Designing a minibinder against aspartate 1-decarboxylase

The target, aspartate 1-decarboxylase: MLRTMLKSKIHRATVTQADLHYVGSVTIDADLMDAADLLEGEQVTIVDIDNGARLVTYAITGERGSGVIGINGAAAHLVHPGDLVILIAYGTMQDAEARAYQPRIVFVDADNKQIDVGHDPAFVPAFDIPGAEELLNPRIGAR

The starting binder: SEEEEIAAEAARLFRLLSDEELQSLNRAAWGVLSENKGKDTPAIKLYRQIAKAAFQVKAERFQ

All structures and effects on binding here are computed predictions, not laboratory measurements.

1. Should we expect p.Gln56Tyr to boost binding over the starting design? Yes, a boost is predicted. In the binder's third helix, Gln56 has no steady partner, whereas Tyr56 rests against target Phe127 and Ile129, and the binder shifts its pose. An aromatic ring plausibly covers these hydrophobic loop residues better than a flexible amide does. This variant becomes the baseline, the design on which further changes are made and against which they are judged.

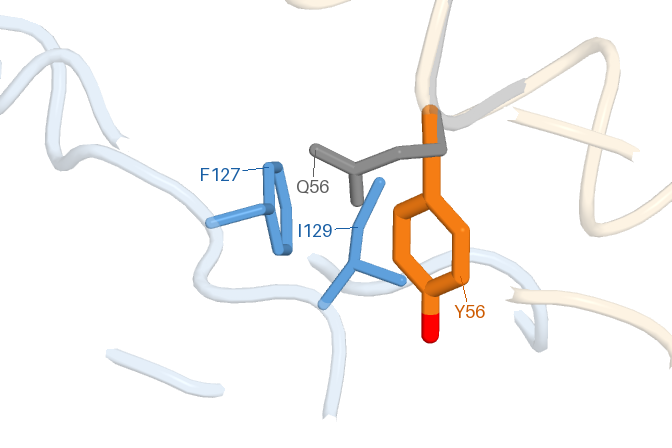
Close-up of p.Gln56Tyr, with the old binder laid onto the new pose, the old side chain gray, the new one orange, and target Phe127 and Ile129 blue. Here and below, any dashes link polar atoms that lie close in one sampled model; the description keeps to bonds found in a majority of the models.

2. Does binding survive p.Arg12Trp intact? Yes, it is predicted to stay about the same. Binder Arg12, in the first helix, already leans on target Leu135. Tryptophan keeps that contact and also reaches target Ala132 and Leu136, but covering more nonpolar surface here brings no evident gain. The baseline keeps its arginine.

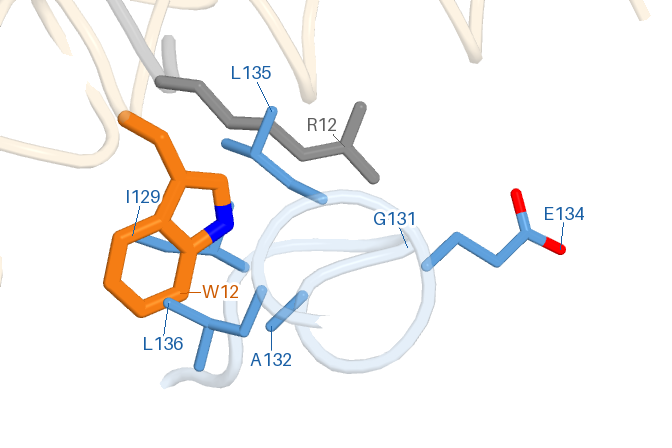
The p.Arg12Trp change, shown with target residues including Ala132, Leu135 and Leu136.

3. Would swapping the baseline for p.Arg15Tyr + p.Gln23His + p.Phe62Tyr improve the binder? No, the prediction is a setback. Binder position 15, in the first helix, trades target Leu136 for Leu135, and position 62, in the C-terminal tail, stays against target Ile49. In the second helix, Gln23 lies against target Asp50 and hydrogen-bonds to Asp83, while histidine only grazes both. The rigid ring may fit this acidic pair less well, though the three changes cannot be separated. None is kept.

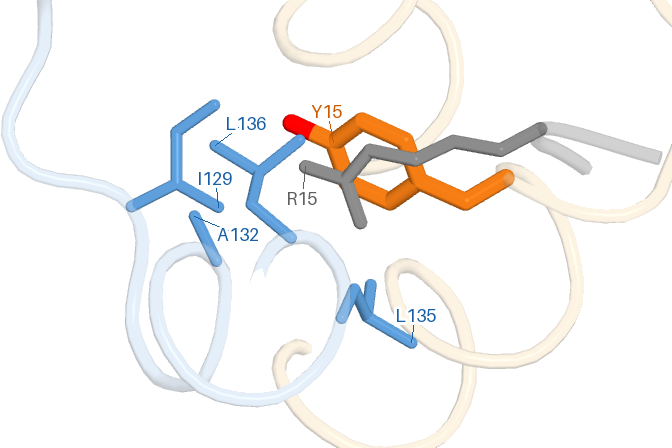
The p.Arg15Tyr change, with target Ile129, Ala132, Leu135 and Leu136.

4. How does p.Arg27Val + p.Trp30Tyr + p.Lys37Glu rate as a modification? Very harmful, according to the prediction. In the baseline's second helix, Arg27 lies against and hydrogen-bonds to target His80 and forms a salt bridge with Asp83, while binder Trp30 covers target Thr14, Thr16, Pro81 and Gly82. In the following binder loop, Lys37 hydrogen-bonds to target Gln17. The variant cannot be placed reliably on the target, so its contacts are unknown. Losing the salt bridge and shrinking the aromatic ring are both plausible causes. The baseline stands.

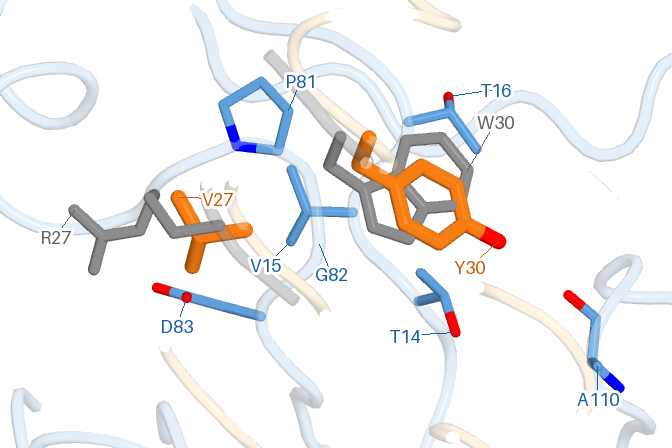
The p.Trp30Tyr and p.Arg27Val changes, with target residues including Thr14, Thr16, Pro81 and Asp83.

5. Is p.Arg15Thr + p.Phe62Asp + p.Gln63Tyr likely to boost binding? No, expect a decline. Binder position 15 leaves target Leu136 and merely brushes Leu135. In the tail, Asp62 gives up target Ile49 for a salt bridge with target Arg12, and Tyr63 replaces a backbone hydrogen bond to target His11 with packing against target Arg12, Val124, Pro125 and Phe127. Elsewhere, binder Phe55 gains a backbone hydrogen bond to target Arg12, and binder Tyr56 reaches target Ala110. However, binder Gln23 loses its bond to target Asp83, and binder Lys58 loses target Gly82 and Leu84. The new contacts apparently do not repay the losses, and the changes are dropped.

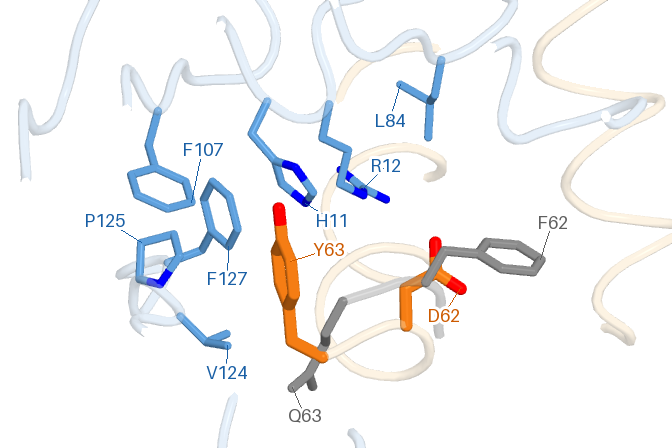
The p.Gln63Tyr and p.Phe62Asp changes, with target residues including His11, Arg12, Val124 and Phe127.

6. Does binding come through p.Phe55Gln intact? No, it is predicted to weaken sharply. In the baseline's third helix, Phe55 nestles against target Leu84, Asp109, Ala110 and Phe127. With glutamine, no dependable bound arrangement emerges. Because this is a lone change, it marks the phenylalanine as important, probably for a broad nonpolar face that an amide cannot supply. Phe55 stays.

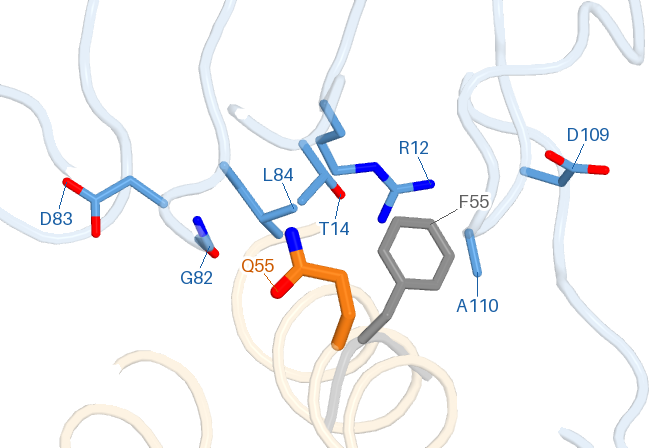
The p.Phe55Gln variant laid onto the earlier design's pose, with target residues including Leu84, Asp109 and Ala110.

7. Would replacing the baseline with the p.Lys58Phe variant be an improvement? No, a large setback is predicted. Binder Lys58, also in the third helix, uses its whole side chain: the amine forms a salt bridge with target Asp50 and a hydrogen bond to the Gly82 backbone, while the chain rests on target Leu84. Phenylalanine can make neither polar interaction, which may be why the variant finds no convincing position on the target. Lys58 is retained.

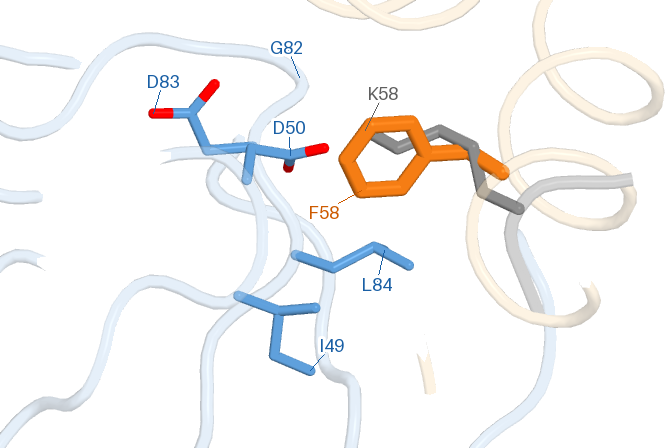
The p.Lys58Phe variant laid onto the earlier design's pose, with target residues including Asp50, Gly82 and Leu84.

8. How should we rate p.Gln23Asn + p.Ser34Lys + p.Phe62Arg? Its expected effect is severely harmful. In the baseline, Gln23 meets target Asp50 and Asp83, the second helix's Ser34 touches target Pro81, and the tail's Phe62 lies on target Ile49. The changes shorten the first side chain and put long, charged ones where the partners are nonpolar. Any of these could hurt, but the modelled complex is too uncertain to show which. The baseline is unchanged.

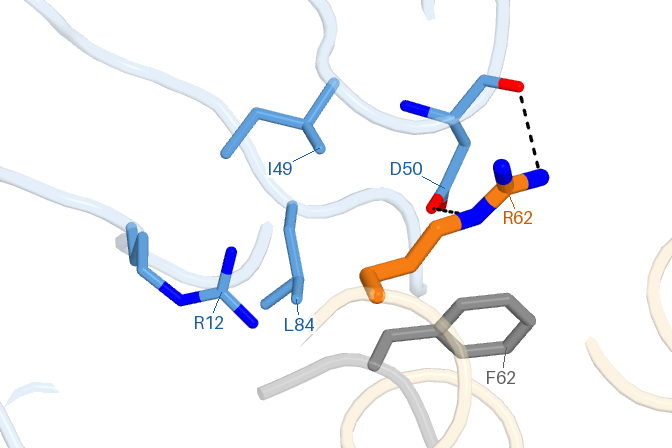
The p.Phe62Arg change, with target Arg12, Ile49, Asp50 and Leu84.

9. Should we expect a boost from p.Gln63Trp? No, expect a decline. The binder's last residue, Gln63, makes a backbone hydrogen bond to target His11. Tryptophan instead settles against target Val124, and binder Ala59 loses its backbone hydrogen bond to target Arg12. As with tyrosine in step 5, a bulky ring here seems to gain packing at the expense of the tail's bond to His11. The change is set aside.

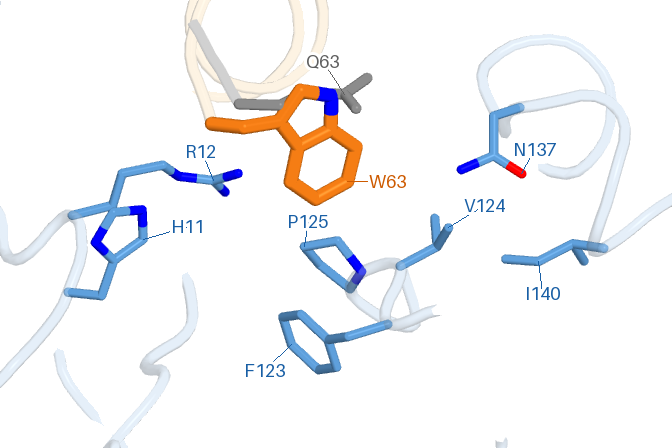
The p.Gln63Trp change, with target residues including His11, Arg12 and Val124.

10. Does binding survive p.Arg27Leu + p.Phe55Ile + p.Glu60Tyr intact? No, predicted binding falls steeply, and the variant has no trustworthy pose. Leucine cannot reproduce the polar bonds from binder Arg27 to target His80 and Asp83, and isoleucine lacks the ring that binder Phe55 sets against target Leu84 and Phe127. Glu60, in the third helix, only skims target Arg12 beforehand. Step 6 makes position 55 a suspect without clearing the others. Nothing is carried forward.

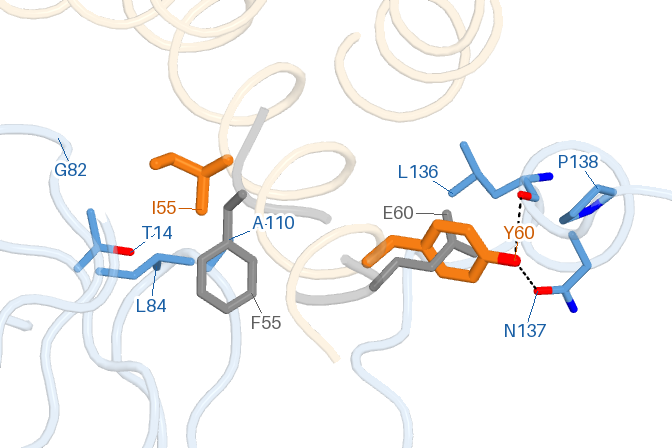
The p.Phe55Ile and p.Glu60Tyr changes, with target residues including Thr14, Leu84, Ala110 and Leu136.

11. Would swapping the baseline for p.Ala8Lys improve the binder? Yes, an improvement is predicted. In the first helix, Ala8 hardly reaches target Pro130. Lysine extends along target Asp128 and hydrogen-bonds to its backbone, so the longer side chain probably gives this helix a better hold on the target loop. Lys8 joins Tyr56 in the baseline.

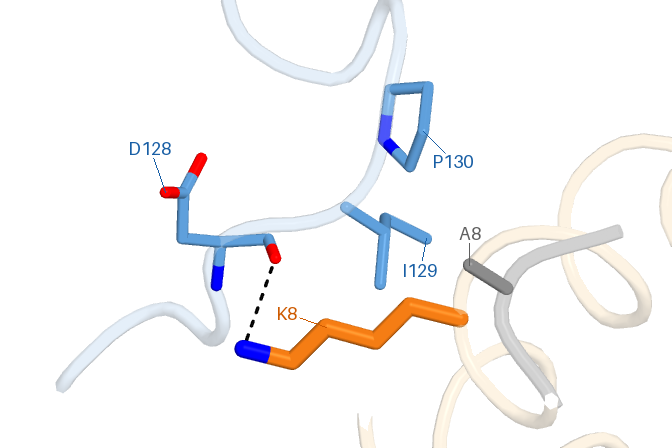
The p.Ala8Lys change, with target Asp128, Ile129 and Pro130.

12. How does p.Lys8Leu + p.Asn26Ser + p.Gln63Asn rate? Most likely neutral, by the prediction. Binder Leu8 exchanges the contacts with target Asp128 for packing against Ile129, perhaps an equivalent hold on the same loop. In the second helix, Ser26 preserves asparagine's hydrogen bond to the target Gly82 backbone. Binder position 63 only brushes target His11, Arg12 and Val124, both before and after. Binder Gln23 loses its bond to target Asp83 with no net penalty. The baseline remains that of step 11.

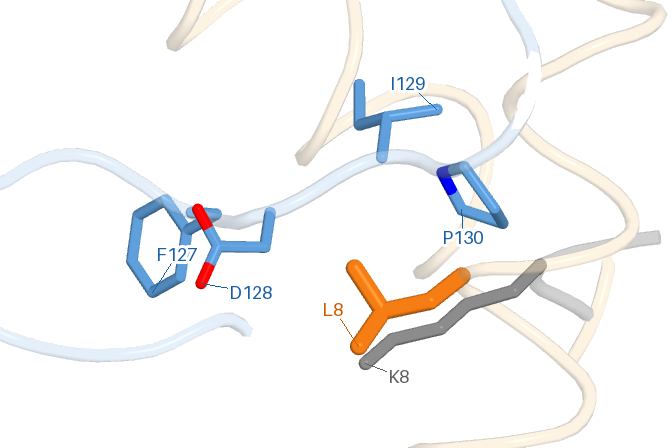
The p.Lys8Leu change, with target Phe127, Asp128, Ile129 and Pro130.

13. Can we expect p.Asn26Ala + p.Arg27Val + p.Phe55Arg to strengthen binding? No, expect a large decline. Alanine and valine lack the polar groups with which binder Asn26 and Arg27 bond to target Gly82 and His80, respectively. Arginine brings a charge where binder Phe55 meets target Leu84, Asp109, Ala110 and Phe127, a mostly nonpolar patch. The variant's placement is unresolved, so the blame cannot be divided. All three changes are discarded.

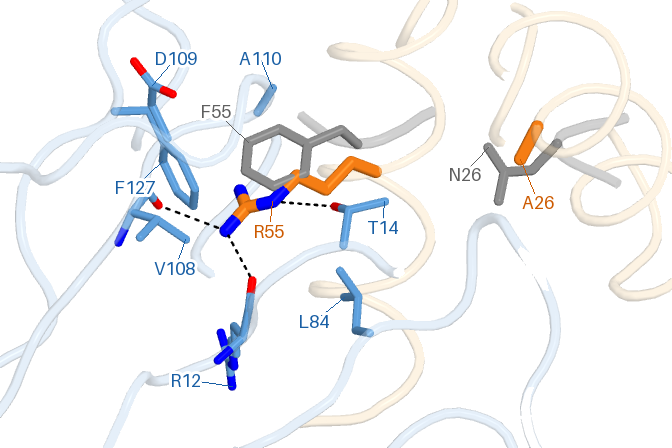
The p.Phe55Arg and p.Asn26Ala changes, with target residues including Leu84, Asp109, Ala110 and Phe127.

14. Does binding remain intact with p.Ala7Leu? No, it is predicted to weaken. Neither residue at this first-helix position makes steady contact with the target, but neighbouring binder Lys8 loses its hydrogen bond to the target Asp128 backbone. The effect may be indirect, though that bond also vanishes in step 12 without net cost, so the contacts do not fully explain it. Ala7 stays.

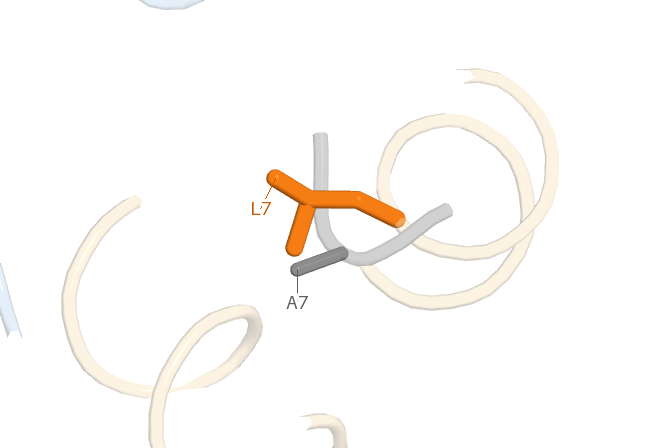
The p.Ala7Leu change, with no target residue close enough to be drawn.

15. Would trading the baseline for p.Lys8Ala + p.Ala11Val + p.Ser34Ile improve the binder? Yes, the computed result is an improvement. Binder position 8 returns to alanine, leaving target Asp128 and touching Gly131. Nearby in the first helix, Val11 sits against target Ile129, which Ala11 scarcely reaches. In the second helix, Ile34 keeps serine's contact with target Pro81 and adds Gln17. The branched nonpolar side chains may fill small gaps well enough to outweigh the lost hydrogen bond, but no single change can be credited. All three enter the baseline.

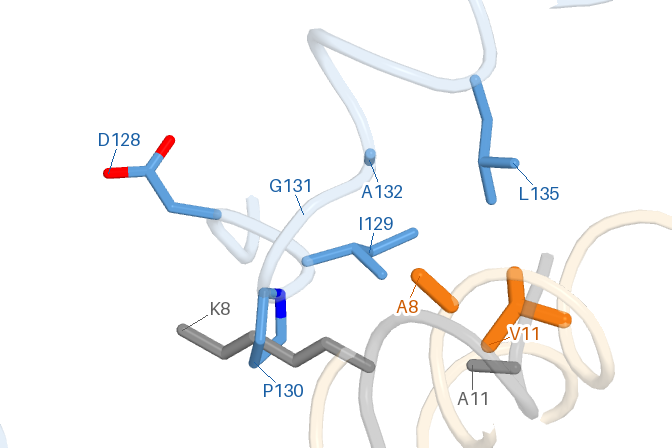
The p.Lys8Ala and p.Ala11Val changes, with target residues including Asp128, Ile129 and Gly131.

16. How should p.Phe55Met be rated? It is predicted to be very harmful. Methionine keeps target Leu84 but trades Asp109, Ala110 and Phe127 for Thr14 and Gly82, and the pose shifts. Binder Ala8 leaves target Gly131, while binder Gln23 swaps its packing against target Asp50 for a hydrogen bond and loses its bond to Asp83. Taken with step 6, this suggests that hydrophobicity alone is insufficient and that the flat, rigid ring matters. The baseline keeps Phe55.

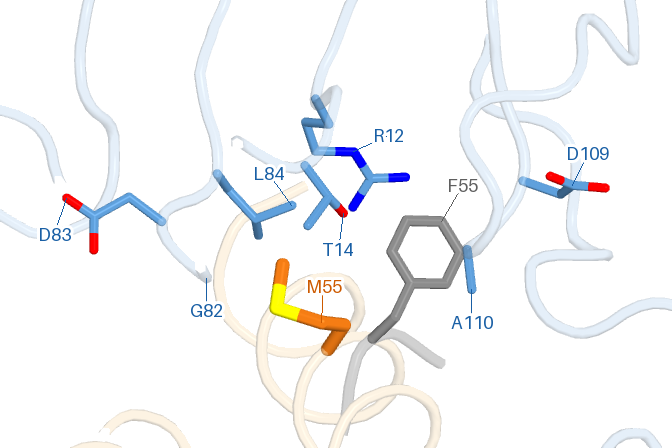
The p.Phe55Met change, with target residues including Thr14, Gly82, Leu84 and Ala110.

The best design comes from step 15 and differs from the start by p.Ala11Val + p.Ser34Ile + p.Gln56Tyr. Its predicted binding is far better than the starting design's, and its interface is modelled with confidence.

Its sequence: SEEEEIAAEAVRLFRLLSDEELQSLNRAAWGVLIENKGKDTPAIKLYRQIAKAAFYVKAERFQ

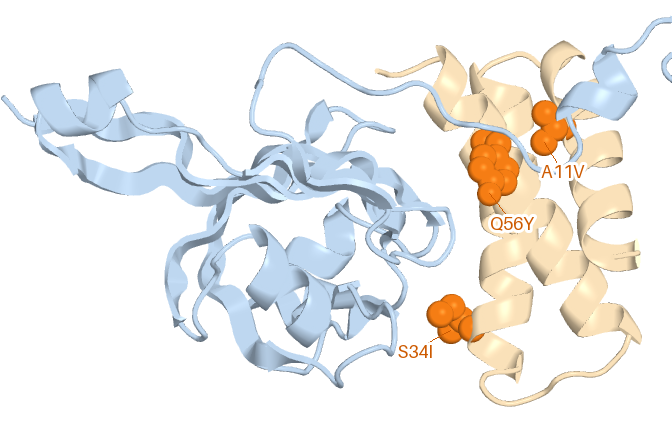
The whole final complex, with the target pale blue, the binder pale orange, and the side chains that differ from the start as orange spheres.

Against this target, the predictions favor a third helix with phenylalanine at 55, facing target Leu84, Ala110 and Phe127, and lysine at 58, bonding to target Asp50 and Gly82. Tyrosine at binder position 56 extends the interface onto target Phe127 and Ile129. Each of these preferences is supported by a change made alone.

In the second helix, the evidence comes from grouped changes. It favors keeping Gln23 and Arg27 beside target Asp50, His80 and Asp83, a hydrogen-bond donor such as asparagine or serine at binder position 26, and the broad ring of binder Trp30 over target Pro81 and Gly82. Toward the edges, the predictions favor nonpolar binder residues: Val11, Ile34 and Phe62. Binder position 8 accepts several side chains, depending on the accompanying changes.

The predictions disfavor replacing binder Phe55, even with methionine, or putting a nonpolar ring at 58. They also disfavor bulk at 7, large aromatics at 63, and combinations that strip the charge from 27 or add one at 62. Extra contacts appear to help most when they leave the central interactions in place.